# Substitutions in a minibinder against a Delftia AraC-family regulator

The target was an AraC-family transcriptional regulator from Delftia, possibly represented here by a single domain. Its binding site was largely helical, with a hydrophobic patch flanked by charged and polar side chains, many of them arginines.

Target sequence: MECHAPTARVEALRPVYRPVLERMAAEFARPLSIARLARMIHRTPLQFLREFSQLLGMTPHAFLVETRVQAARSMMRADTHSLAGIAHDCGFSHQSHMGVAFRKTLGLTPRQYPARIRHTGKQWPMEHLRQPQPGHRA

Starting binder, 68 residues: MSEREEIERILSALGKYLPRLIAKILRRIEEADSPEEKEILKELWKSVVSLFKTVVSLSDAIEEEENQ

A model of the two together, with the target as the first chain:
């Protein structure tokens, strides 16, 4: 019976996809080409998409984006980076790309994220970084 | 610290680490010597994958409540 257990096919996929998942978890903040990841394990892009989705229940792109969004949430709580800086550090090509991913995943823009509201009731670190002196530093 | 801030901190920690845990469990499955341990690890892996998707959805619900 294999109702809730992975099929024999999914079980065979786990060892094949382990190095991919390790790379994605370690290097999500860098550009990661799906085509390159597929070649790493000797798969066509279409095979990779289908097998990854069978294994994880989500596409490789969705997995990478969700990983990046969660890392960005963590950085926003630290109140030490601009939104553009966070987008870059988490592997988004642009702040607007992070905004689209944030909204798709969380239903909010990065600016609406609760961590900013909890800090000062003010806008997030861009205001902090742009202010003359949060202490006595430029 | 408000209860909402505490929940958000927990969700952020889970969401940040779950992709790494997913990969680490796969390595443990390969390294495990007993069939019984492998089966437990496979079940854990499925649960962690599901949790990752759930944590994202739960974060959504909490943020929507704050916007009201």
């Amino acid at each position: 019976m294999e109702c809730h257990a992975p099929t024999a096919r999914v079980e065979a996929l786990r060892p094949v996809y382990r190095p991919v998942l390790e790379r994605m978890a370690a290097e999500f903040a860098r550009p990661l080409s799906i085509a390159r990841l597929a070649r790493m394990i000797h798969r066509t892009p279409l095979q990779f998409l289908r097998e990854f989705s069978q294994l994880l229940g989500m596409t490789p792109h969705a997995f990478l984006v969700e990983t990046r969004v969660q890392a960005a949430r963590s950085m926003m709580r630290a109140d030490t980076h601009s939104l553009a800086g966070i987008a870059h550090d988490c592997g988004f090509s642009h702040q607007s790309h992070m905004g689209v991913a944030f909204r798709k995943t969380l239903g909010l823009t990065p600016r609406q994220y609760p961590a900013r509201i909890r800090h000062t009731g003010k806008q997030w670190p861009m205001e902090h970084l742009r202010q003359p002196q949060p202490g006595h530093r430029a | 610290m408000s209860e909402r801030e505490e929940i958000e901190r927990i969700l952020s920690a889970l969401g940040k680490y779950l992709p790494r845990l997913i990969a680490k469990i796969l390595r443990r499955i390969e390294e495990a010597d007993s069939p019984e341990e492998k089966e437990i690890l496979k079940e854990l892996w499925k649960s962690v994958v599901s949790l990752f998707k759930t944590v994202v959805s739960l974060s959504d619900a909490i943020e929507e409540e704050e916007n009201q």

The binder met this site with two helices. All structures and effects on binding were computed, and none was tested experimentally. Each design was made from, and compared with, the best design up to that point, called the parent. Target residues are labelled as such, and all others belong to the binder.

## 1. Binder positions 56, 59 and 63

Introducing Val56Ser + Ser59Gln + Glu63Val gave a much stronger predicted binder. On the second helix, Val56 had merely packed against target Glu66, whereas Ser56 hydrogen-bonded to target Glu66 and Gln70 and contacted target Leu106. The longer Gln59 kept the hydrogen bond to target Arg73 and added one to target Gln70. Val63 largely gave up the glutamate's packing on target Leu106 and Leu108. Better pairing of polar groups probably contributed, although no substitution was isolated. This design became the parent.

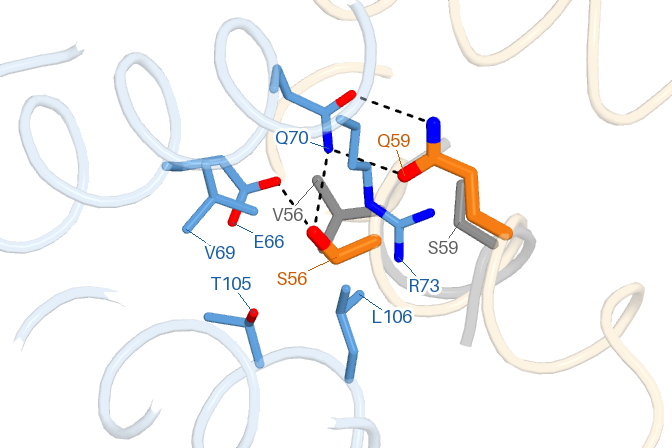
Val56Ser and Ser59Gln near target Glu66, Gln70, Arg73 and Leu106, with old side chains in gray, new ones in orange and target residues in blue. The close-ups each come from a single predicted structure, whose polar contacts are dashed; the discussion ignores those that don't recur across predictions.

## 2. Binder positions 23 and 29

Ala23Phe + Ile29Asp greatly weakened predicted binding, and no reliable complex emerged. Ala23, on the first helix, had rested against target Leu21 and Glu22, where a phenyl ring may not have fitted. Ile29 had only grazed target Arg14, but aspartate is a poor helix former and could have disturbed the binder itself.

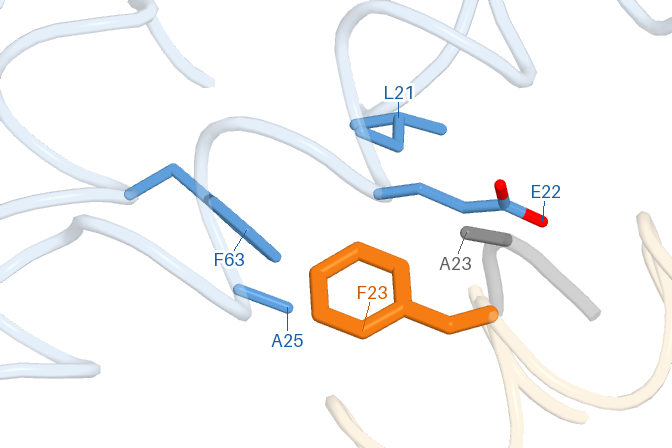
Ala23Phe beside target Leu21, Glu22, Ala25 and Phe63.

## 3. Binder positions 12, 26 and 53

In the model, Ser12Asp + Leu26Glu + Lys53Tyr moved binding sharply downward, leaving the binder's placement uncertain. Ser12 had lightly touched target Arg73 and Arg77, Leu26 had packed on target Arg14 and Arg18, and Lys53 had lain against target Gly57. Both new acids seemed suited to their basic neighbours, so lost leucine packing or the bulk of tyrosine may have outweighed any attraction.

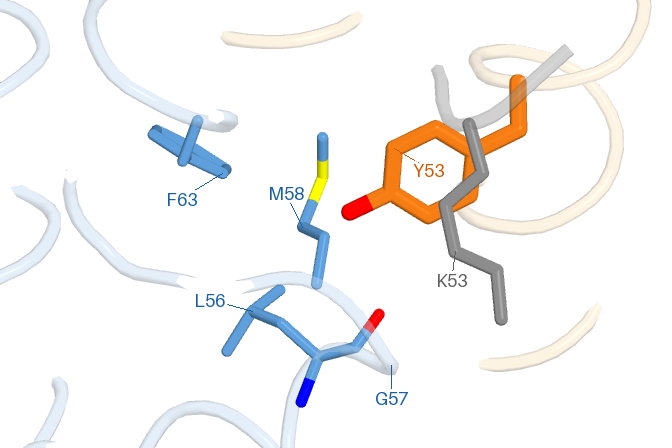
Lys53Tyr, superimposed on the parent's pose, near target Leu56, Gly57 and Met58.

## 4. Binder positions 23, 52 and 66

The Ala23Val + Phe52Tyr + Glu66Thr variant was predicted to associate far less readily than the parent and had no dependable pose. Phe52 had packed against target Met58, Phe63 and Glu66, a partly greasy setting where an added hydroxyl could be costly to bury. Valine also enlarged the closely packed position 23, while the binder's Glu66 had lacked a steady contact.

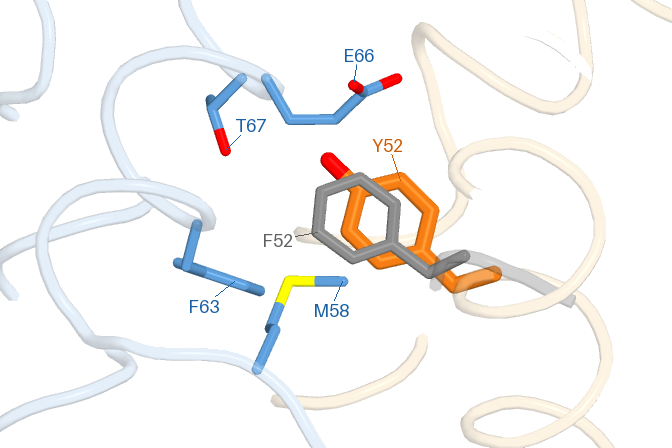
Phe52Tyr among target Met58, Phe63, Glu66 and Thr67.

## 5. Binder positions 42 and 56

With Lys42Arg + Ser56Thr, predicted binding weakened greatly. Arg42 retained the salt bridge to target Glu11 and packed on target Arg14, a like charge. Thr56 kept both of serine's hydrogen bonds but contacted target Thr105 instead of Leu106. Elsewhere, Lys16 lost its hydrogen bond to target Ser74. These modest changes did not readily explain so large a loss.

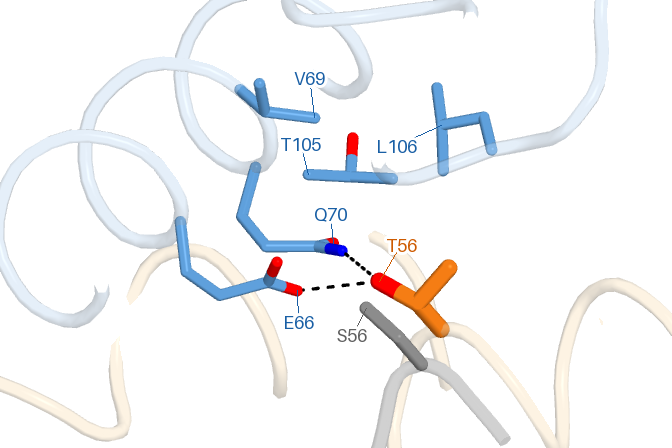
Ser56Thr near target Glu66, Gln70, Thr105 and Leu106.

## 6. Binder positions 27, 56 and 63

On the computed evidence, Arg27Tyr + Ser56Thr + Val63Glu was a large loss for binding, with no well-defined complex. Tyrosine could not replace the salt bridge from Arg27 to target Glu22, and glutamate restored the starting residue at the lightly engaged position 63. Threonine had now featured in two poor designs, suggesting, without proving, that its extra methyl group was unwelcome at position 56.

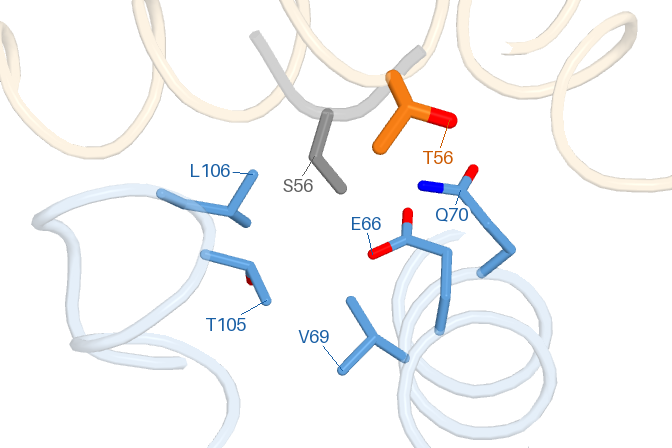
Ser56Thr, overlaid on the parent's pose, beside target Glu66, Val69 and Gln70.

## 7. Binder positions 26, 27 and 63

Introducing Leu26Glu + Arg27Gln + Val63Tyr produced a weaker predicted binder. Glu26 stayed against target Arg14 and Arg18 and formed a salt bridge with the former, while Tyr63 packed on target Leu108. However, Gln27 lost the bridge to target Glu22, and Glu30 no longer packed on target Arg18. The new contacts apparently did not repay these losses.

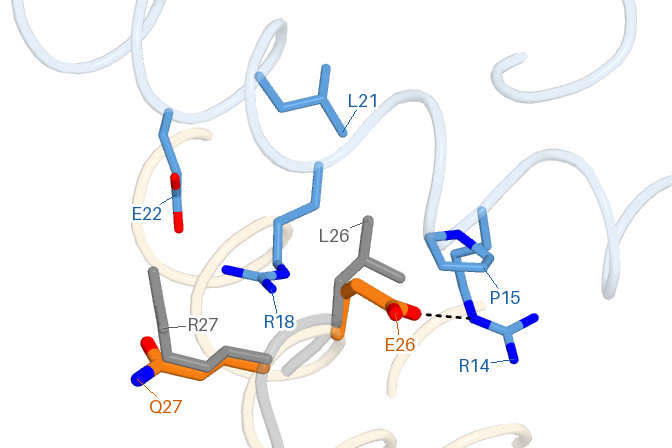
Leu26Glu and Arg27Gln facing target Arg14, Pro15, Arg18 and Glu22.

## 8. Binder positions 19 and 45

Pro19Ile + Trp45Gln severely weakened computed binding, and the binder could not be placed reliably. The compact ring of Pro19 had sat against target Ala25, Phe63 and Thr67, and Trp45 had covered target Arg14 and Leu55. Isoleucine may have changed the local fit or helix shape, while glutamine lacked tryptophan's broad aromatic face.

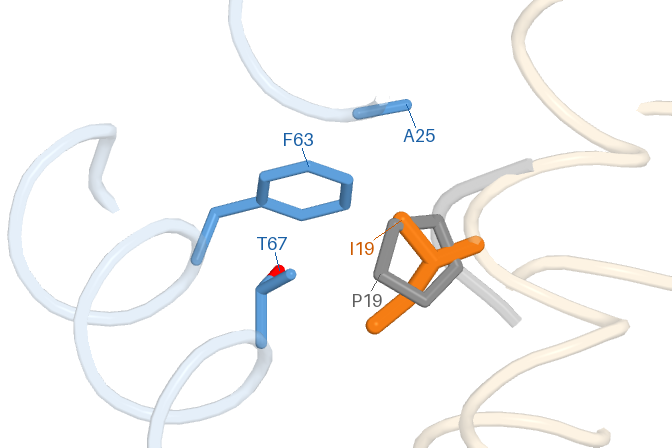
Pro19Ile next to target Ala25, Phe63 and Thr67.

## 9. Binder positions 45 and 55

According to the model, binding fell steeply after Trp45Val + Val55Arg, and no convincing pose remained. Valine was hydrophobic but probably too small to span target Arg14 and Leu55 as tryptophan had. Val55 had packed on target Gln70, and arginine there may have brought unwanted bulk and positive charge near target Arg73.

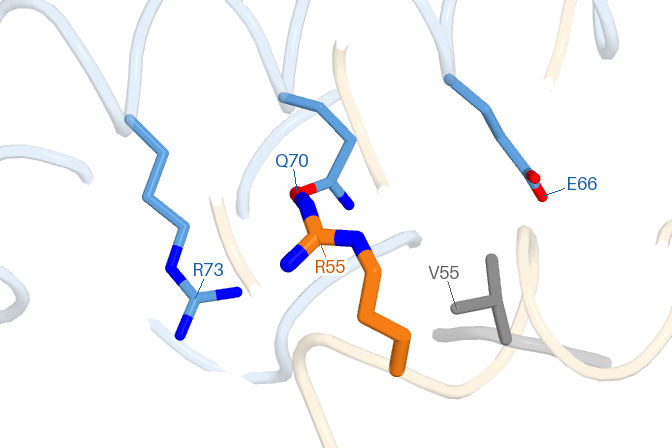
Val55Arg near target Glu66, Gln70 and Arg73.

## 10. Binder positions 16 and 30

The Lys16Thr + Glu30Asn variant was expected to associate much less readily than the parent, and its position on the target was unresolved. Lys16 had hydrogen-bonded to target Ser74. Glu30 had packed on target Pro15 and formed a salt bridge with target Arg18. Both replacements were shorter and neutral, and were probably unable to reproduce these interactions.

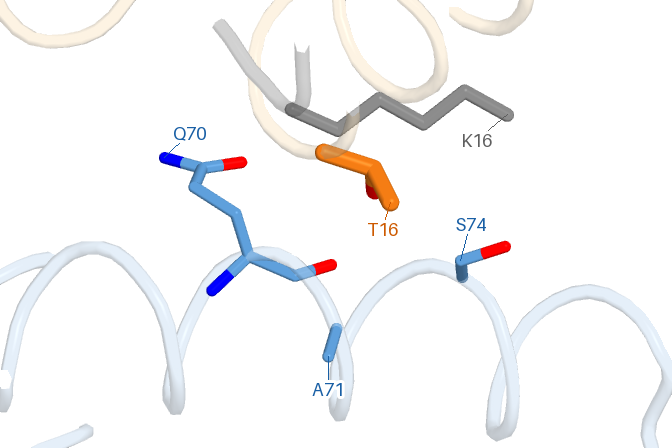
Lys16Thr near target Gln70, Ala71 and Ser74.

## 11. Binder positions 8, 30 and 60

With Glu8Met + Glu30Ser + Asp60Glu, modelled binding dropped considerably. Met8 and Ser30 only brushed target Arg73 and Arg18, respectively, where the glutamates had made salt bridges. Glu60 loosened the contact with target Leu106. The binder also shifted, losing contacts made by Lys16, Pro19 and Val55. Removing two acids from this arginine-rich surface plausibly contributed.

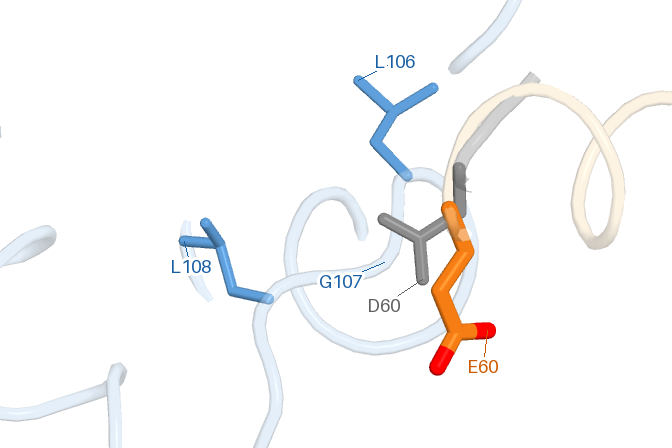
Asp60Glu beside target Leu106, Gly107 and Leu108.

## 12. Binder positions 64 and 65

Glu64Asp + Glu65Asp was essentially neutral for predicted binding. Neither glutamate, near the binder's C-terminus, had made a steady contact. Asp64 gained a salt bridge to target Arg116, while Asp65 remained unengaged. An exposed ion pair at the rim may add little because water competes for both charges. The parent was retained.

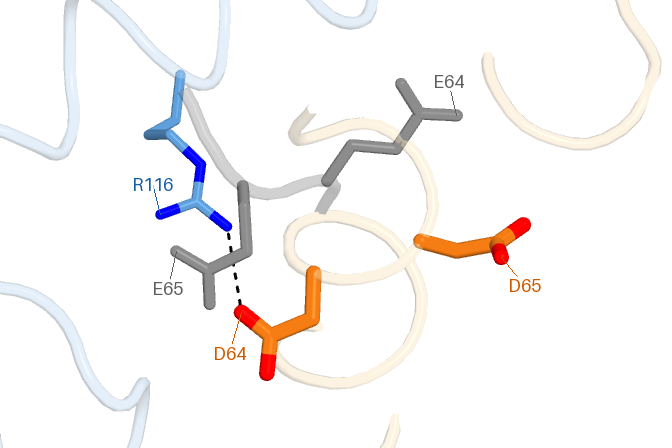
Glu64Asp and Glu65Asp shown with target Arg116.

## 13. Binder positions 30 and 46

Introducing Glu30Asn + Lys46Arg yielded a far weaker predicted binder with no trustworthy pose. Arginine preserved the positive charge that Lys46 had held near target Arg14, whereas asparagine removed the charge that had paired with target Arg18. Glu30 had now been replaced in three poor designs, implicating that salt bridge, although never in isolation.

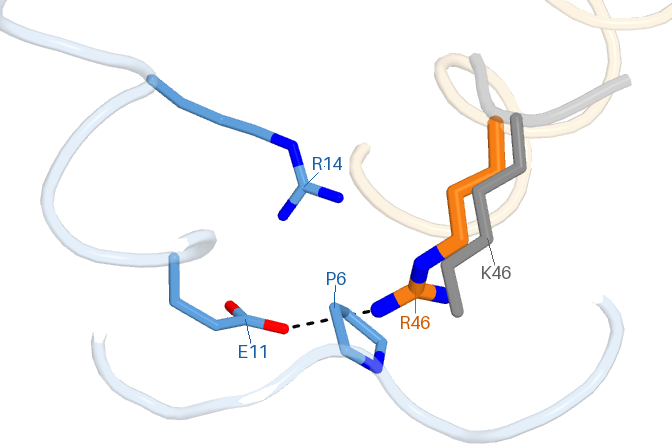
Lys46Arg near target Pro6, Glu11 and Arg14.

## 14. Binder positions 60 and 64

Asp60Glu + Glu64Asp had no appreciable effect on predicted binding. Glu60 packed on target Leu106 as aspartate had, and Asp64 again paired with target Arg116 without evident benefit. This tolerance suggested that the loss in design 11 arose mainly from its other substitutions. The parent stayed the same.

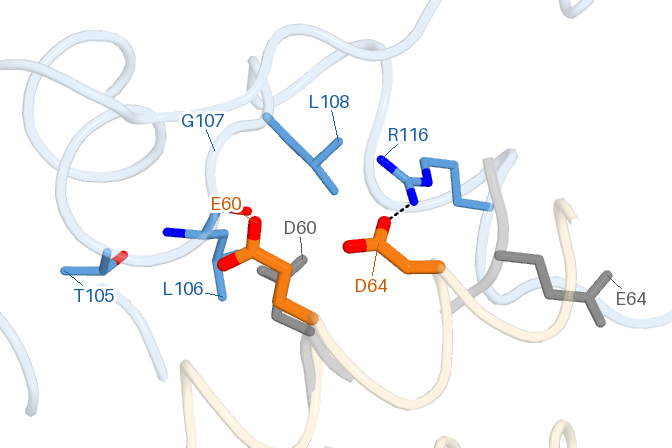
Asp60Glu and Glu64Asp alongside target Leu106, Leu108 and Arg116.

## 15. Binder positions 8 and 12

In the model, Glu8Gly + Ser12Asp moved binding upward. Gly8 gave up the salt bridge to target Arg73, but Asp12 formed bridges to both target Arg73 and Arg77, which serine had scarcely reached. In effect, the negative charge moved one helical turn to a seemingly better position. Ser12Asp had also appeared in design 3, where its companions may have masked a benefit. This design became the parent.

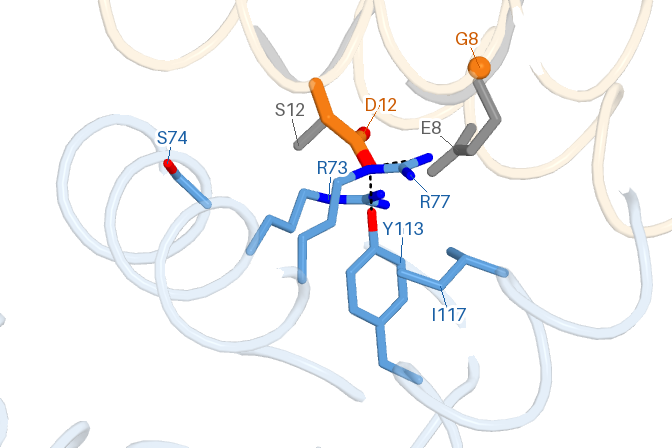
Ser12Asp and Glu8Gly near target Arg73, Ser74 and Arg77.

## 16. Binder positions 23, 42 and 57

The Ala23Val + Lys42Asn + Ser57Pro variant was predicted to associate less readily than the new parent. Asn42 hydrogen-bonded to target Arg14 but gave up the salt bridge to target Glu11. Pro57, like serine, made no steady contact and may have strained the second helix. Val23 still packed on target Leu21 and Glu22, so valine could be accommodated, although neighbouring Ile22 lost contact with target Phe63.

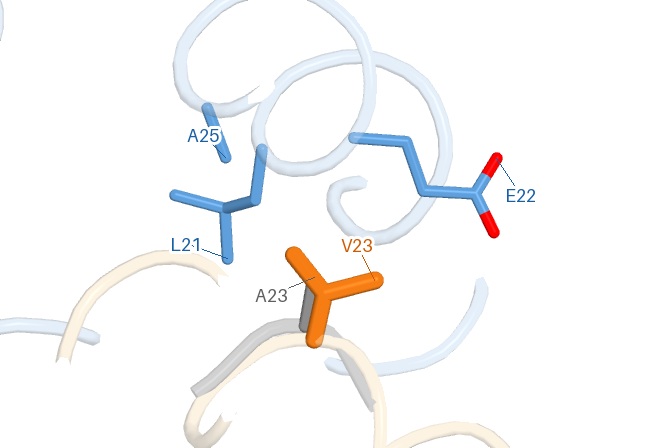
Ala23Val against target Leu21, Glu22 and Ala25.

## 17. Binder positions 19, 30 and 59

With Pro19Met + Glu30Asp + Gln59Ser, computed binding deteriorated greatly and no reliable arrangement was found. Methionine replaced the compact proline against target Phe63 with a long, flexible chain. Asp30 kept its charge but may have fallen short of target Arg18. Position 59 reverted to serine, which had bonded to target Arg73 but not Gln70 in the starting design. Any of these could have contributed.

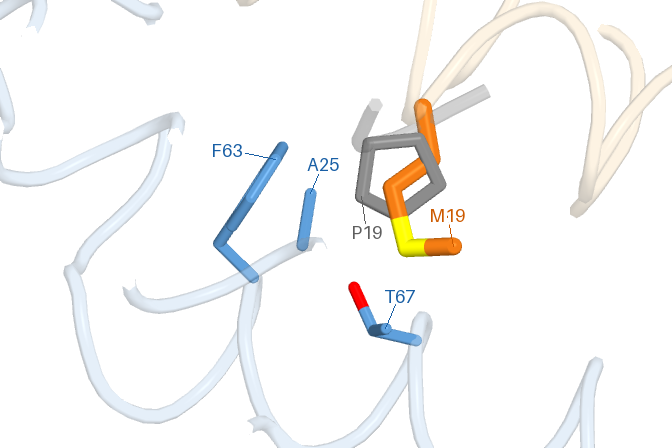
Pro19Met beside target Ala25, Phe63 and Thr67.

## 18. Binder positions 16 and 45

By prediction, Lys16Arg + Trp45Thr was a major loss for binding. Arg16 lost the hydrogen bond to target Ser74, and Thr45 made no steady contact where tryptophan had covered target Arg14 and Leu55. Ile22 also left target Phe63, and Lys53 moved from target Gly57 to Met58. A third poor design lacking Trp45 strengthened the inference that its large ring mattered.

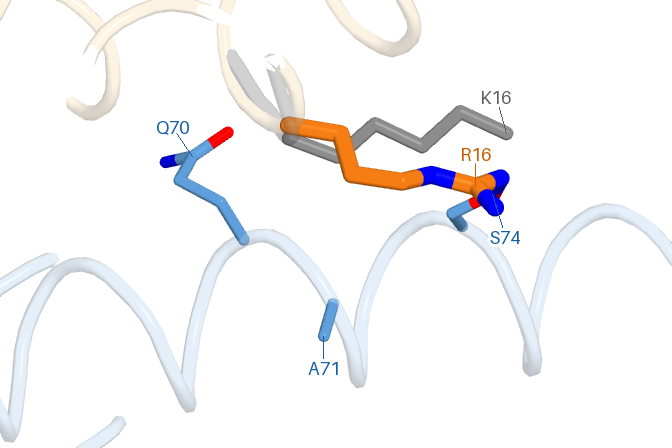
Lys16Arg near target Gln70, Ala71 and Ser74.

## 19. Binder positions 8, 16 and 66

Introducing Gly8Ala + Lys16Arg + Glu66Asn left predicted binding about equal to the parent's. Ala8, like glycine, only skimmed target Arg77, and position 66 stayed unengaged. The binder shifted, and Arg16 packed on target Phe28, Ala71 and Ser74 in place of lysine's hydrogen bond. Arginine was therefore tolerable here, pointing toward Trp45Thr as the main liability in design 18. The parent was kept.

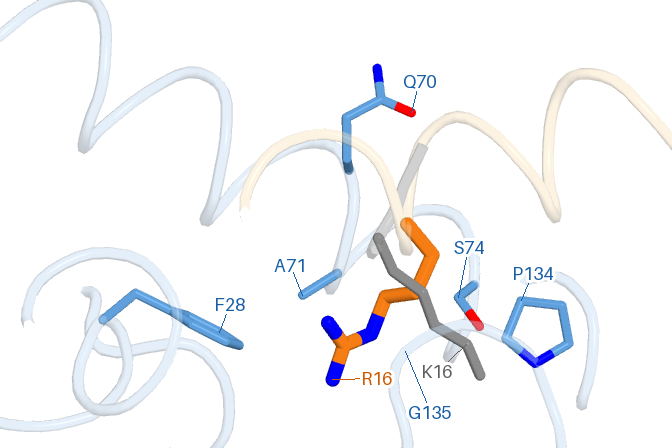
Lys16Arg among target Phe28, Ala71 and Ser74.

## Final design and preferences of the target

Design 15 was the best overall, carrying Glu8Gly + Ser12Asp + Val56Ser + Ser59Gln + Glu63Val. Its interface was modelled with confidence, and its predicted binding was far better than that of the starting binder.

Final sequence: MSEREEIGRILDALGKYLPRLIAKILRRIEEADSPEEKEILKELWKSVVSLFKTVSSLQDAIVEEENQ

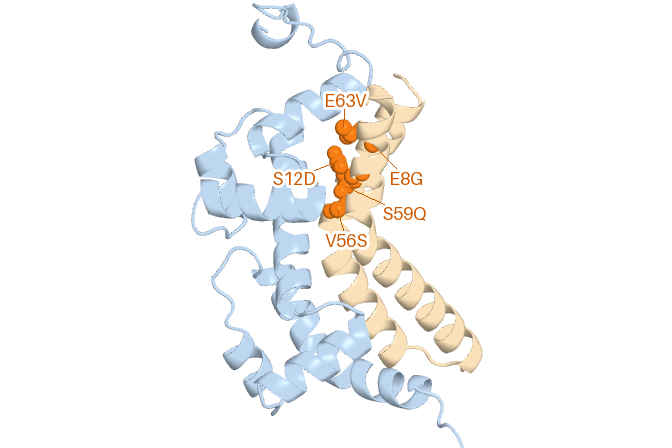
The complete final complex, with the target in pale blue, the binder in pale orange and side chains differing from the start as orange spheres.

Because substitutions were always combined, preferences at individual positions remained inferences. At the hydrophobic patch, the predictions favored keeping compact Pro19 and aromatic Phe52 against target Phe63, a small residue at position 23, and the broad ring of Trp45 over target Arg14 and Leu55. Nearby, Leu26 packed on target Arg14 and Arg18.

Around that patch, they favored polar groups of suitable charge and reach: Asp12 for target Arg73 and Arg77, Glu30 for target Arg18, Arg27 for target Glu22, and Lys42 for target Glu11. Ser56 and Gln59 supplied hydrogen bonds centred on target Gln70, and position 16 accepted either long basic residue.

The predictions argued against shrinking Trp45, shortening or neutralizing Glu30, replacing Pro19, and adding bulk at positions 23 or 56. Conservative changes at positions 60 and 64 to 66 were tolerated, but an extra salt bridge at that edge brought no predicted gain.